Designing a nanobody against a penicillin-binding transpeptidase domain

The target is a penicillin-binding transpeptidase domain protein from Actinomycetes, possibly just one domain of the full protein. The site comprises a largely nonpolar strand, a neighbouring helix and the tail that follows it.

Target sequence: MVEGLRGMMRDVVTSGTATRIADQGEIYGKTGEAEVDGGSHAWFVGYRGDIAFATLVVRGGSSDNAVAVTRDMFVALPEGY

The binder is a nanobody of 117 residues, with this starting sequence: EVQLVESGGGLVQPGGSLRLSCAASGGTSELNIRGWFRQAPGKEREFVAAINLDYVGIAYADSVKGRFTISADNSKNTAYLQMNSLKPEDTAVYYCAKGPRPKEFDWGQGTLVTVSS

Predicted structure:
């Protein structure tokens, strides 16, 4: 049961809406867009190993923008994390 | 270049709270990411929390999620770590980090947090 949800979250990164972050290790996640007046917020939530993350880009439009912000954080981490 | 000064560490009872501060000065950063890491005696340094200040992006280690909150005040060039529901296993030297470039962080000198009865 948990494995099925994990598999769907992995697919989001390997072939779905979050492929931009696929080069940052074994990431699992879910993207989304929340409609607001005049646009949408973009979000991406998930984890890599023991690190859980949540990214919100206010009026970010495409969820790809939230994935990009998350990728920048993992890229910046020191070697070994 | 960049200097990072941690403060707010100390001795606290289990279940207590502390707020760590990390003031940055000097230099400018190409990446606007702040992090907190910790190292207990005899252990490797481990990730605690990070925040991407260019946009609202936050990450936590599973061991602290729900208990610790990272935040920042850009006008003071300061990042914060609010630590609630502290446990003895949170005892460590806590290091602030600022990521000016990929795979390279500037580090503070550390502030000791001791959680003990």
């Amino acid at each position: 049961m948990v494995e099925g949800l994990r598999g769907m979250m992995r697919d989001v990164v390997t072939s779905g809406t979050a492929t931009r972050i696929a080069d940052q290790g074994e990431i699992y996640g879910k993207t989304g867009e929340a409609e607001v007046d005049g646009g949408s917020h973009a979000w991406f939530v998930g984890y890599r190993g023991d690190i859980a993350f949540a990214t919100l880009v206010v009026r970010g439009g495409s969820s790809d923008n939230a994935v990009a912000v998350t990728r920048d954080m993992f890229v910046a981490l020191p070697e070994g994390y | 270049e960049v200097q990072l000064v941690e403060s707010g560490g100390g001795l606290v009872q289990p279940g207590g709270s502390l707020r760590l501060s990390c003031a940055a000065s000097g230099g400018t950063s190409e990446l606007n990411i702040r992090g907190w890491f910790r190292q207990a005696p005899g252990k490797e340094r481990e990730f605690v929390a990070a925040i991407n200040l260019d946009y609202v992006g936050i990450a936590y280690a599973d061991s602290v999620k729900g208990r610790f909150t990272i935040s920042a005040d850009n006008s003071k060039n300061t990042a914060y770590l609010q630590m609630n529901s502290l446990k003895p296993e949170d005892t460590a030297v806590y290091y602030c980090a600022k990521g000016p470039r990929p795979k390279e962080f500037d580090w503070g000198q550390g502030t000791l947090v001791t959680v003990s009865s």

Both chains are numbered sequentially, without an antibody numbering scheme. All structures and binding outcomes here are computed, and none is measured.

At the start, the binder's CDR2 and adjoining framework pair backbone to backbone with the target's D50, A52, A54 and L56. CDR3 lies against the target's V75 to P78, while framework side chains cover its I51, L77, P78 and Y81. Each trial mutates the binder and is compared with the parent sequence, the best design so far.

Does P102R weaken the interaction between the binder and the target? Yes, it is predicted to weaken it. In the parent sequence, this CDR3 proline rests against the target's V75, and the arginine variant has no reliable modelled pose. Proline's compact ring may both suit that nonpolar neighbour and hold the loop in shape.

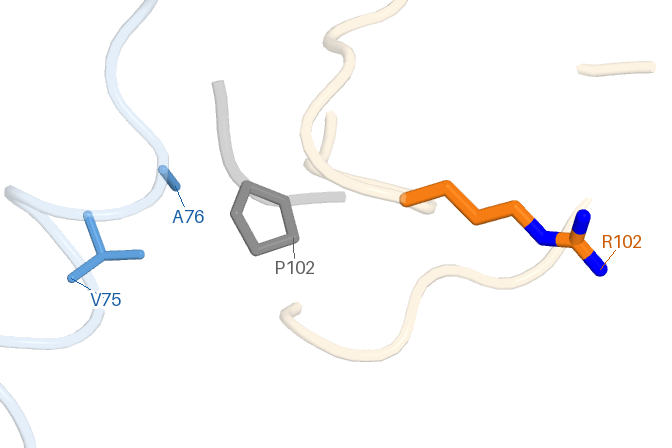
P102R is overlaid on the parent's pose near the target's V75 and A76, with the old side chain gray, the new one orange and target residues blue. Each close-up shows one of several predicted models, with close polar atoms joined by dashes; the text counts only contacts that most of the models share.

How would N52K change the binder's engagement with the target? It greatly weakens predicted engagement. The binder's N52, in CDR2, touches the target's V69 and hydrogen bonds to its backbone. With lysine, the binder has no dependable placement, perhaps because a long, charged side chain cannot fit where the short amide does.

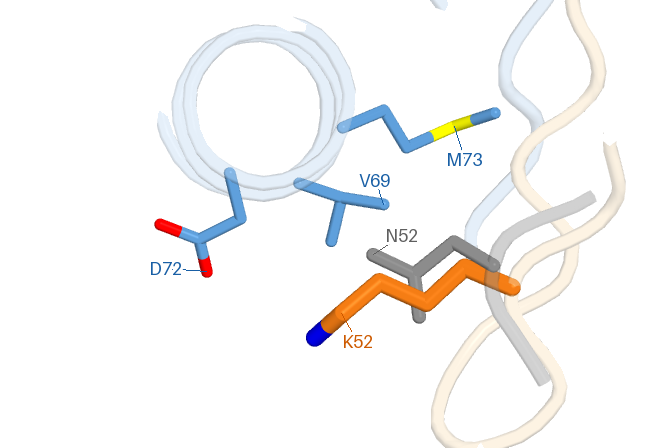
N52K is shown beside the target's V69, D72 and M73.

Is the effect of A50D on affinity positive, negative or null? It is predicted to be strongly negative. This CDR2 alanine only grazes the target's M73, yet aspartate leaves the complex without a convincing pose. A likely reason is the cost of shielding a charge from water beside a nonpolar side chain.

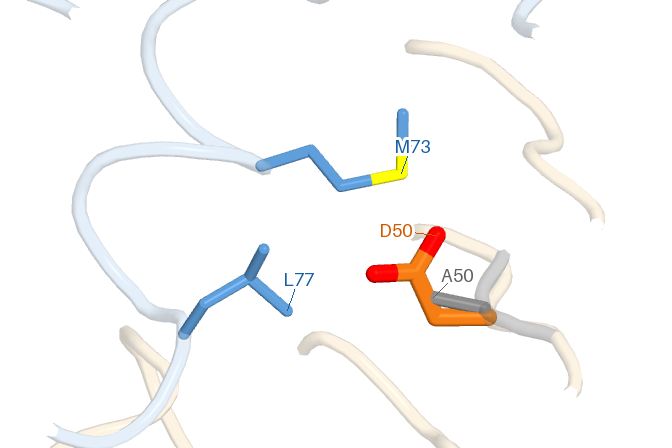
A50D is overlaid on the parent's pose near the target's M73 and L77.

What would you expect Y55W to do to the strength of binding, if anything? It would probably weaken it greatly, according to the prediction. The CDR2 tyrosine lies against the target's V57 and V69, and no trustworthy pose emerges with tryptophan. Both are aromatic, but the larger ring system may not fit against these valines.

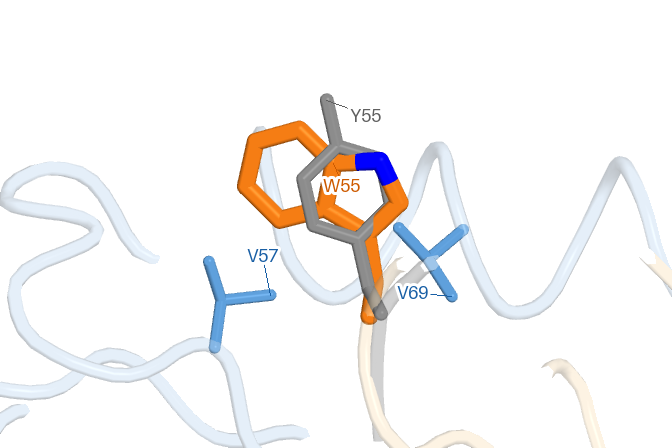
Y55W is shown with the target's V57 and V69.

Does F105W favour binding or disfavour it? It favours predicted binding. Like phenylalanine, the CDR3 tryptophan sits against the target's A76, L77 and P78, but it adds a hydrogen bond to the A76 backbone. Its ring NH, which phenylalanine lacks, plausibly explains the gain, even though the binder's N52 stops packing against the target's V69. F105W enters the parent sequence.

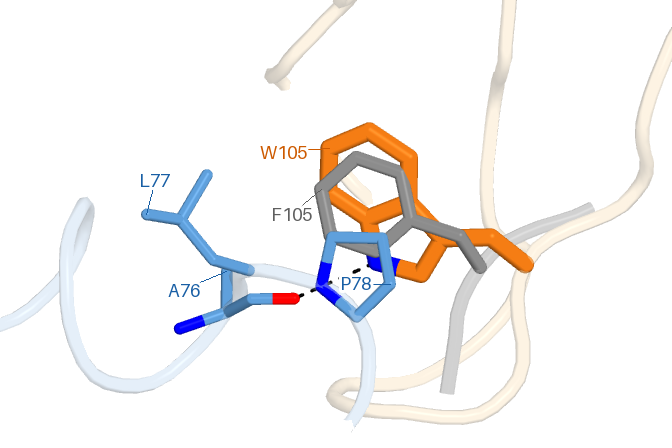
F105W is shown against the target's A76, L77 and P78.

Does I58F strengthen the binder's hold on the target? No, predicted binding stays roughly where it was. Either residue at this CDR2 position forms a backbone hydrogen bond with the target's A54, so the side chain may matter little. The binder's V56 gains contact with the target's L56, to no clear benefit, and the parent sequence keeps isoleucine.

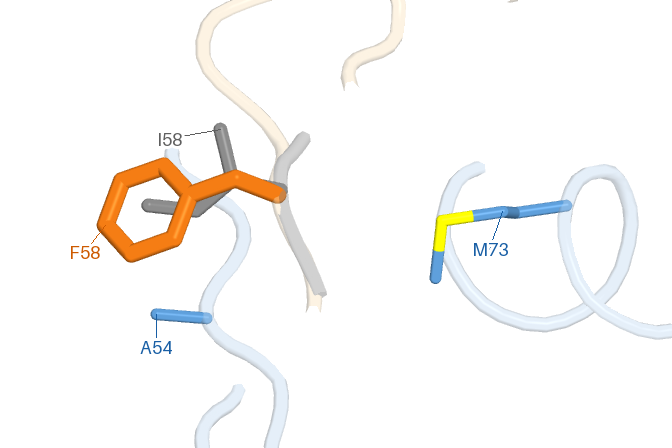
I58F is shown near the target's A54 and M73.

Does K103V weaken the interaction? Yes, the predicted interaction is much weaker. In the parent sequence, this CDR3 lysine bonds backbone to backbone with the target's A76, at the end of the helix. Valine has the same backbone groups but yields no reliable pose, suggesting that the side chain matters too.

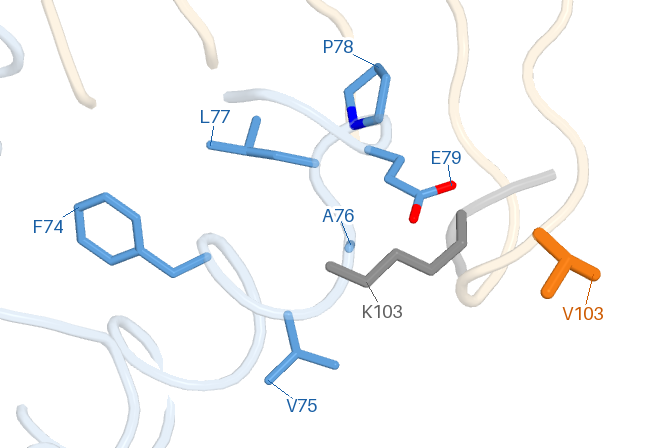
K103V is shown beside the target's F74 to E79.

How would K103I change engagement with the target? It sharply weakens modelled engagement. Isoleucine is a little longer than valine, yet the pose that supports the bond to the target's A76 is again in doubt. Branching close to the backbone could be responsible, as could losing the positive charge.

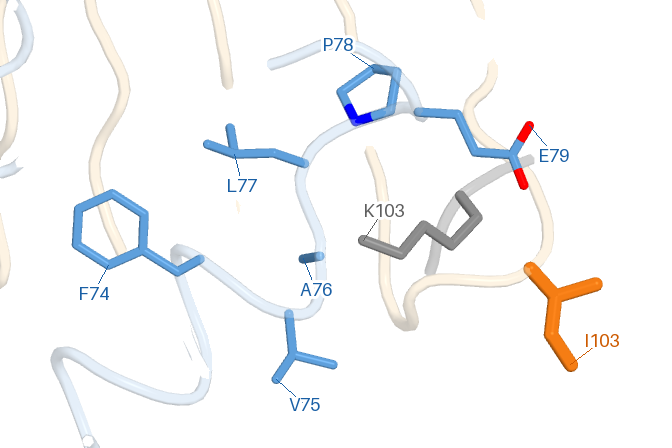
K103I is shown beside the target's F74 to E79.

Is the effect of L31F/I33T/A59S/K103Q on affinity positive, negative or null? The computed effect is strongly negative, and no dependable pose remains. In the parent's CDR1, L31 makes no lasting contact and I33 touches the target's M73, while A59 in CDR2 meets the target's F53. The mutations make these last two positions polar and remove the charge at 103. Any of this could hurt, but the trial cannot single out a cause.

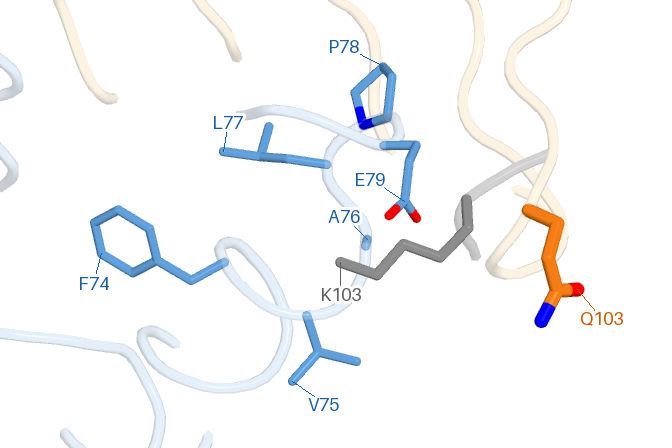
K103Q is overlaid on the parent's pose near the target's F74 to E79.

What would you expect I33E/V56I/G57L/W105H to do to binding strength? They would probably reduce it greatly, and the model finds no convincing pose. Glutamate puts a charge where isoleucine meets the target's M73, and histidine shrinks the ring covering its A76 to P78. In CDR2, V56I enlarges a residue paired with the target's L56, while G57L adds bulk where glycine just brushes its A54, T55 and M73. Their separate effects are unknown.

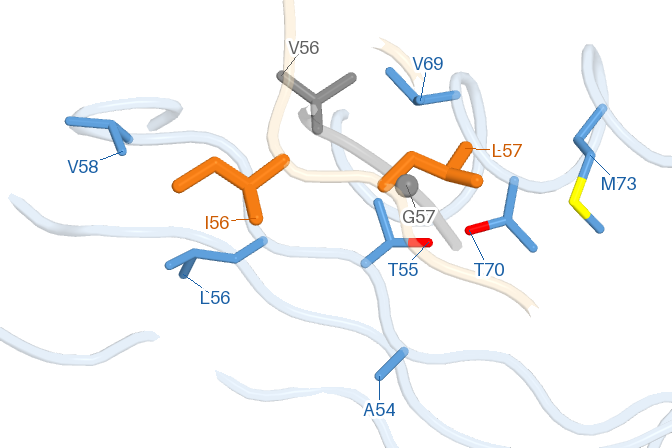
G57L and V56I are shown near the target's A54, T55, L56, V69 and M73.

Does K103R favour binding or disfavour it? It disfavours predicted binding. Arginine loses the backbone bond to the target's A76 and only skims V75 to P78. Elsewhere, the binder's R45 gains a hydrogen bond to the target's Y81 and its N52 meets the target's M73, without making up the loss. Positive charge may help here, but lysine's shape seems to matter as well.

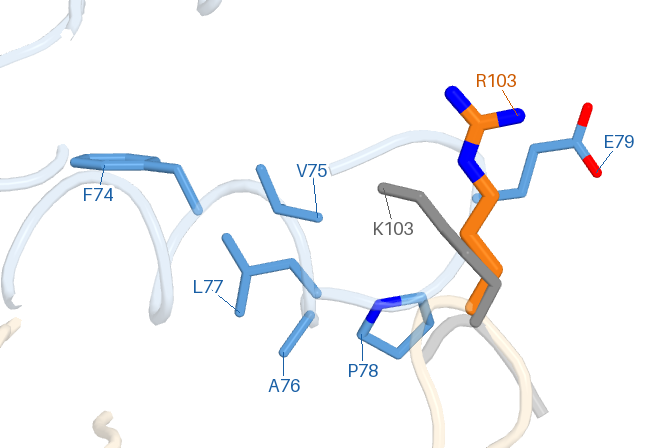
K103R is shown beside the target's F74 to E79.

Does K103L strengthen the binder's hold? No, predicted binding gets much weaker, with no reliable pose to replace the one bonded to the target's A76. Leucine branches farther out than valine or isoleucine, so branching near the backbone cannot be the whole explanation. Lysine's slender chain and amine probably suit the exposed carbonyls at the end of a helix.

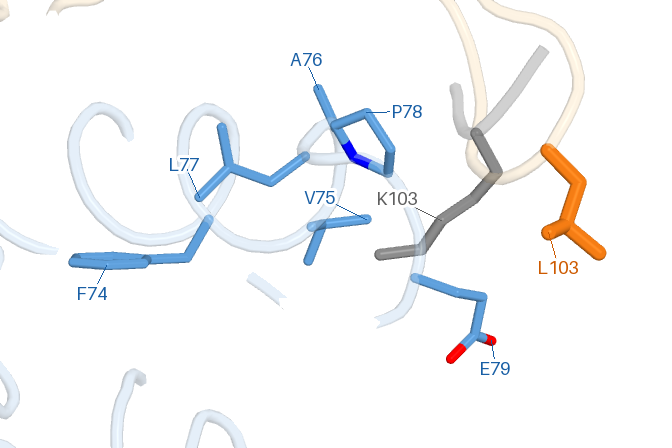
K103L is shown beside the target's F74 to E79.

Does G57N weaken the interaction? No, the predicted interaction tightens greatly. Where glycine makes only glancing contact, asparagine hydrogen bonds to the target's T55 and nestles against T55, V69 and M73. It appears to fill a gap between strand and helix while finding a polar partner. The binder's L31, A50 and V56 also gain contact with the target's A76, M73 and L56, respectively. G57N joins F105W in the parent sequence.

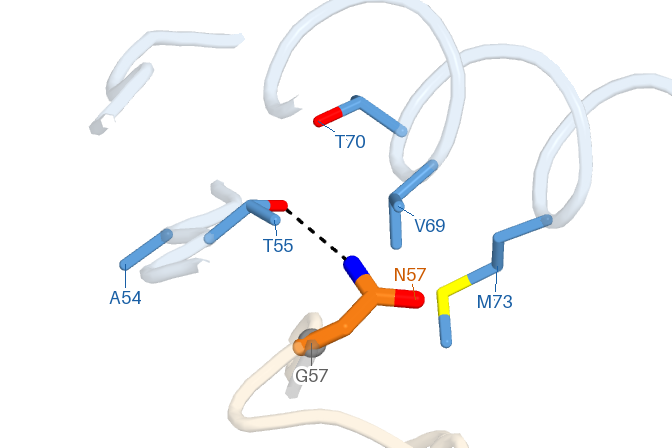
G57N is shown among the target's A54, T55, V69, T70 and M73.

How would R34W/V56I/I58T/P100A change engagement? They strengthen predicted engagement, and all four are carried forward. Positions 34 in CDR1 and 100 in CDR3 make no steady contact before or after. I56 and T58 keep the backbone bonds to the target's L56 and A54, and may help because their branched side chains favour a strand.

Elsewhere, the binder's K103 gains a hydrogen bond to the target's F74 backbone, while its L31, I33 and P102 stop packing against the target. These contacts do not clearly explain the gain, and no single mutation can be credited.

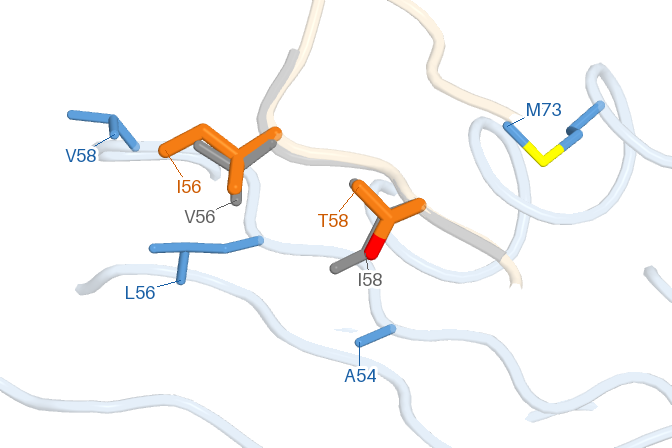
V56I and I58T are shown near the target's A54, L56, V58 and M73.

Is the effect of L31N/A50P/I56L/P102S on affinity positive, negative or null? The prediction is strongly negative. Positions 31 and 102 lose their faint contacts with the target's helix, while the binder's P50 and L56 keep their predecessors' contacts with the target's M73 and L56. The binder's A59 gains contact with the target's M73. K103 now touches the target's E79 but loses its bond to the F74 backbone. That loss, or strain from moving prolines in and out, may contribute, but the cause remains unclear.

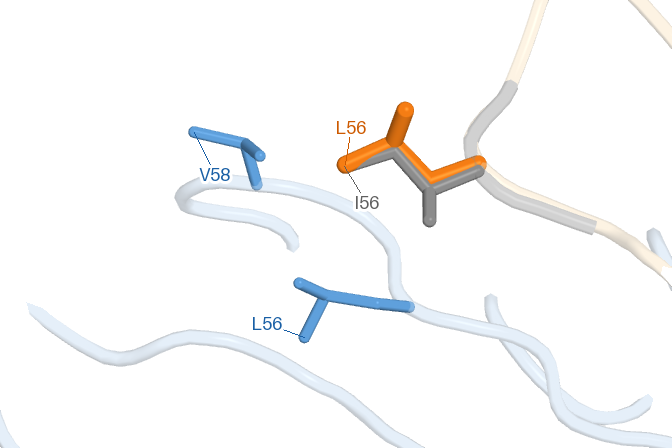
I56L is shown beside the target's L56 and V58.

What would you expect A50V/N57D/A59T/P102E to do to binding strength? They are predicted to weaken it greatly, leaving no trustworthy pose. Valine and threonine add bulk where alanines meet the target's M73 and F53. Aspartate replaces the amide bonded to the target's T55, and glutamate puts a charge near its V75 and A76. Crowding and poorly accommodated charges are both plausible, but cannot be told apart here.

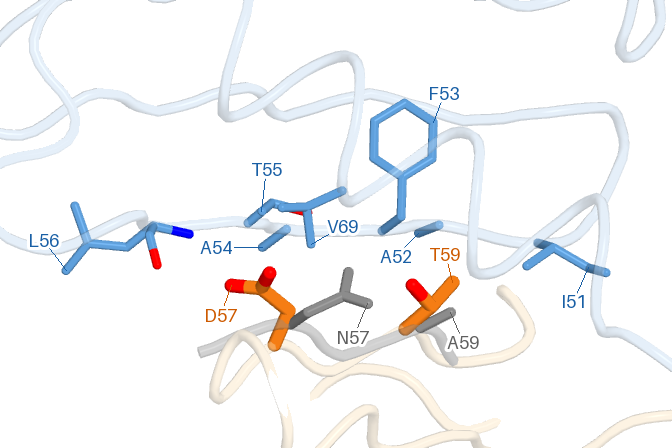
N57D and A59T are overlaid on the parent's pose near the target's F53, A54, T55 and V69.

The best design overall carries R34W/V56I/G57N/I58T/P100A/F105W. It is predicted to bind far better than the starting design, and its interface is modelled with confidence.

Final sequence: EVQLVESGGGLVQPGGSLRLSCAASGGTSELNIWGWFRQAPGKEREFVAAINLDYINTAYADSVKGRFTISADNSKNTAYLQMNSLKPEDTAVYYCAKGARPKEWDWGQGTLVTVSS

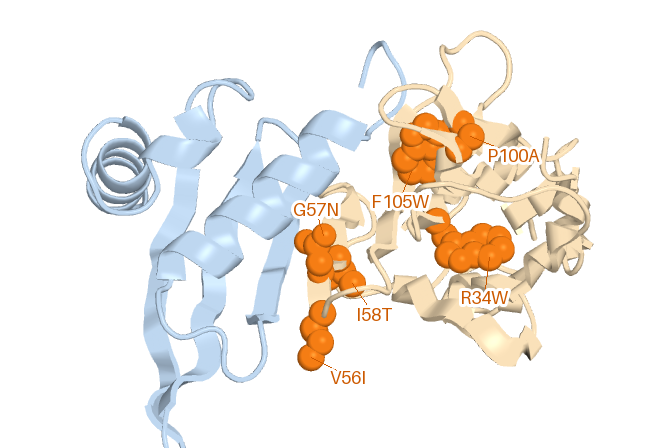
The final complex shows the target in pale blue and the binder in pale orange, with side chains that differ from the start as orange spheres.

For this target, the predictions favour a binder that pairs with the strand through the backbones of its positions 56, 58, 60 and 62. Isoleucine at 56 and threonine at 58 are compatible with that pairing. The clearest side-chain gains come from asparagine at 57, bonding to the target's T55 beside V69 and M73, and tryptophan at 105, covering its A76 to P78 while bonding to the backbone.

They also favour lysine at 103, which finally bonds to the target's backbone from F74 to L77, tyrosine at 55 against its V69, and small alanines at 50 and 59 against its M73 and F53. The binder's F37, R45, F47 and W107 support the interface around the target's I51, P78 and Y81, though no trial varies them.

The predictions argue against aspartate at binder position 50, lysine at 52, tryptophan at 55, arginine at 102, and nonpolar residues or even arginine at 103. Overall, they favour closely fitting side chains on this nonpolar surface, with polar groups placed where the target offers a hydrogen-bond partner.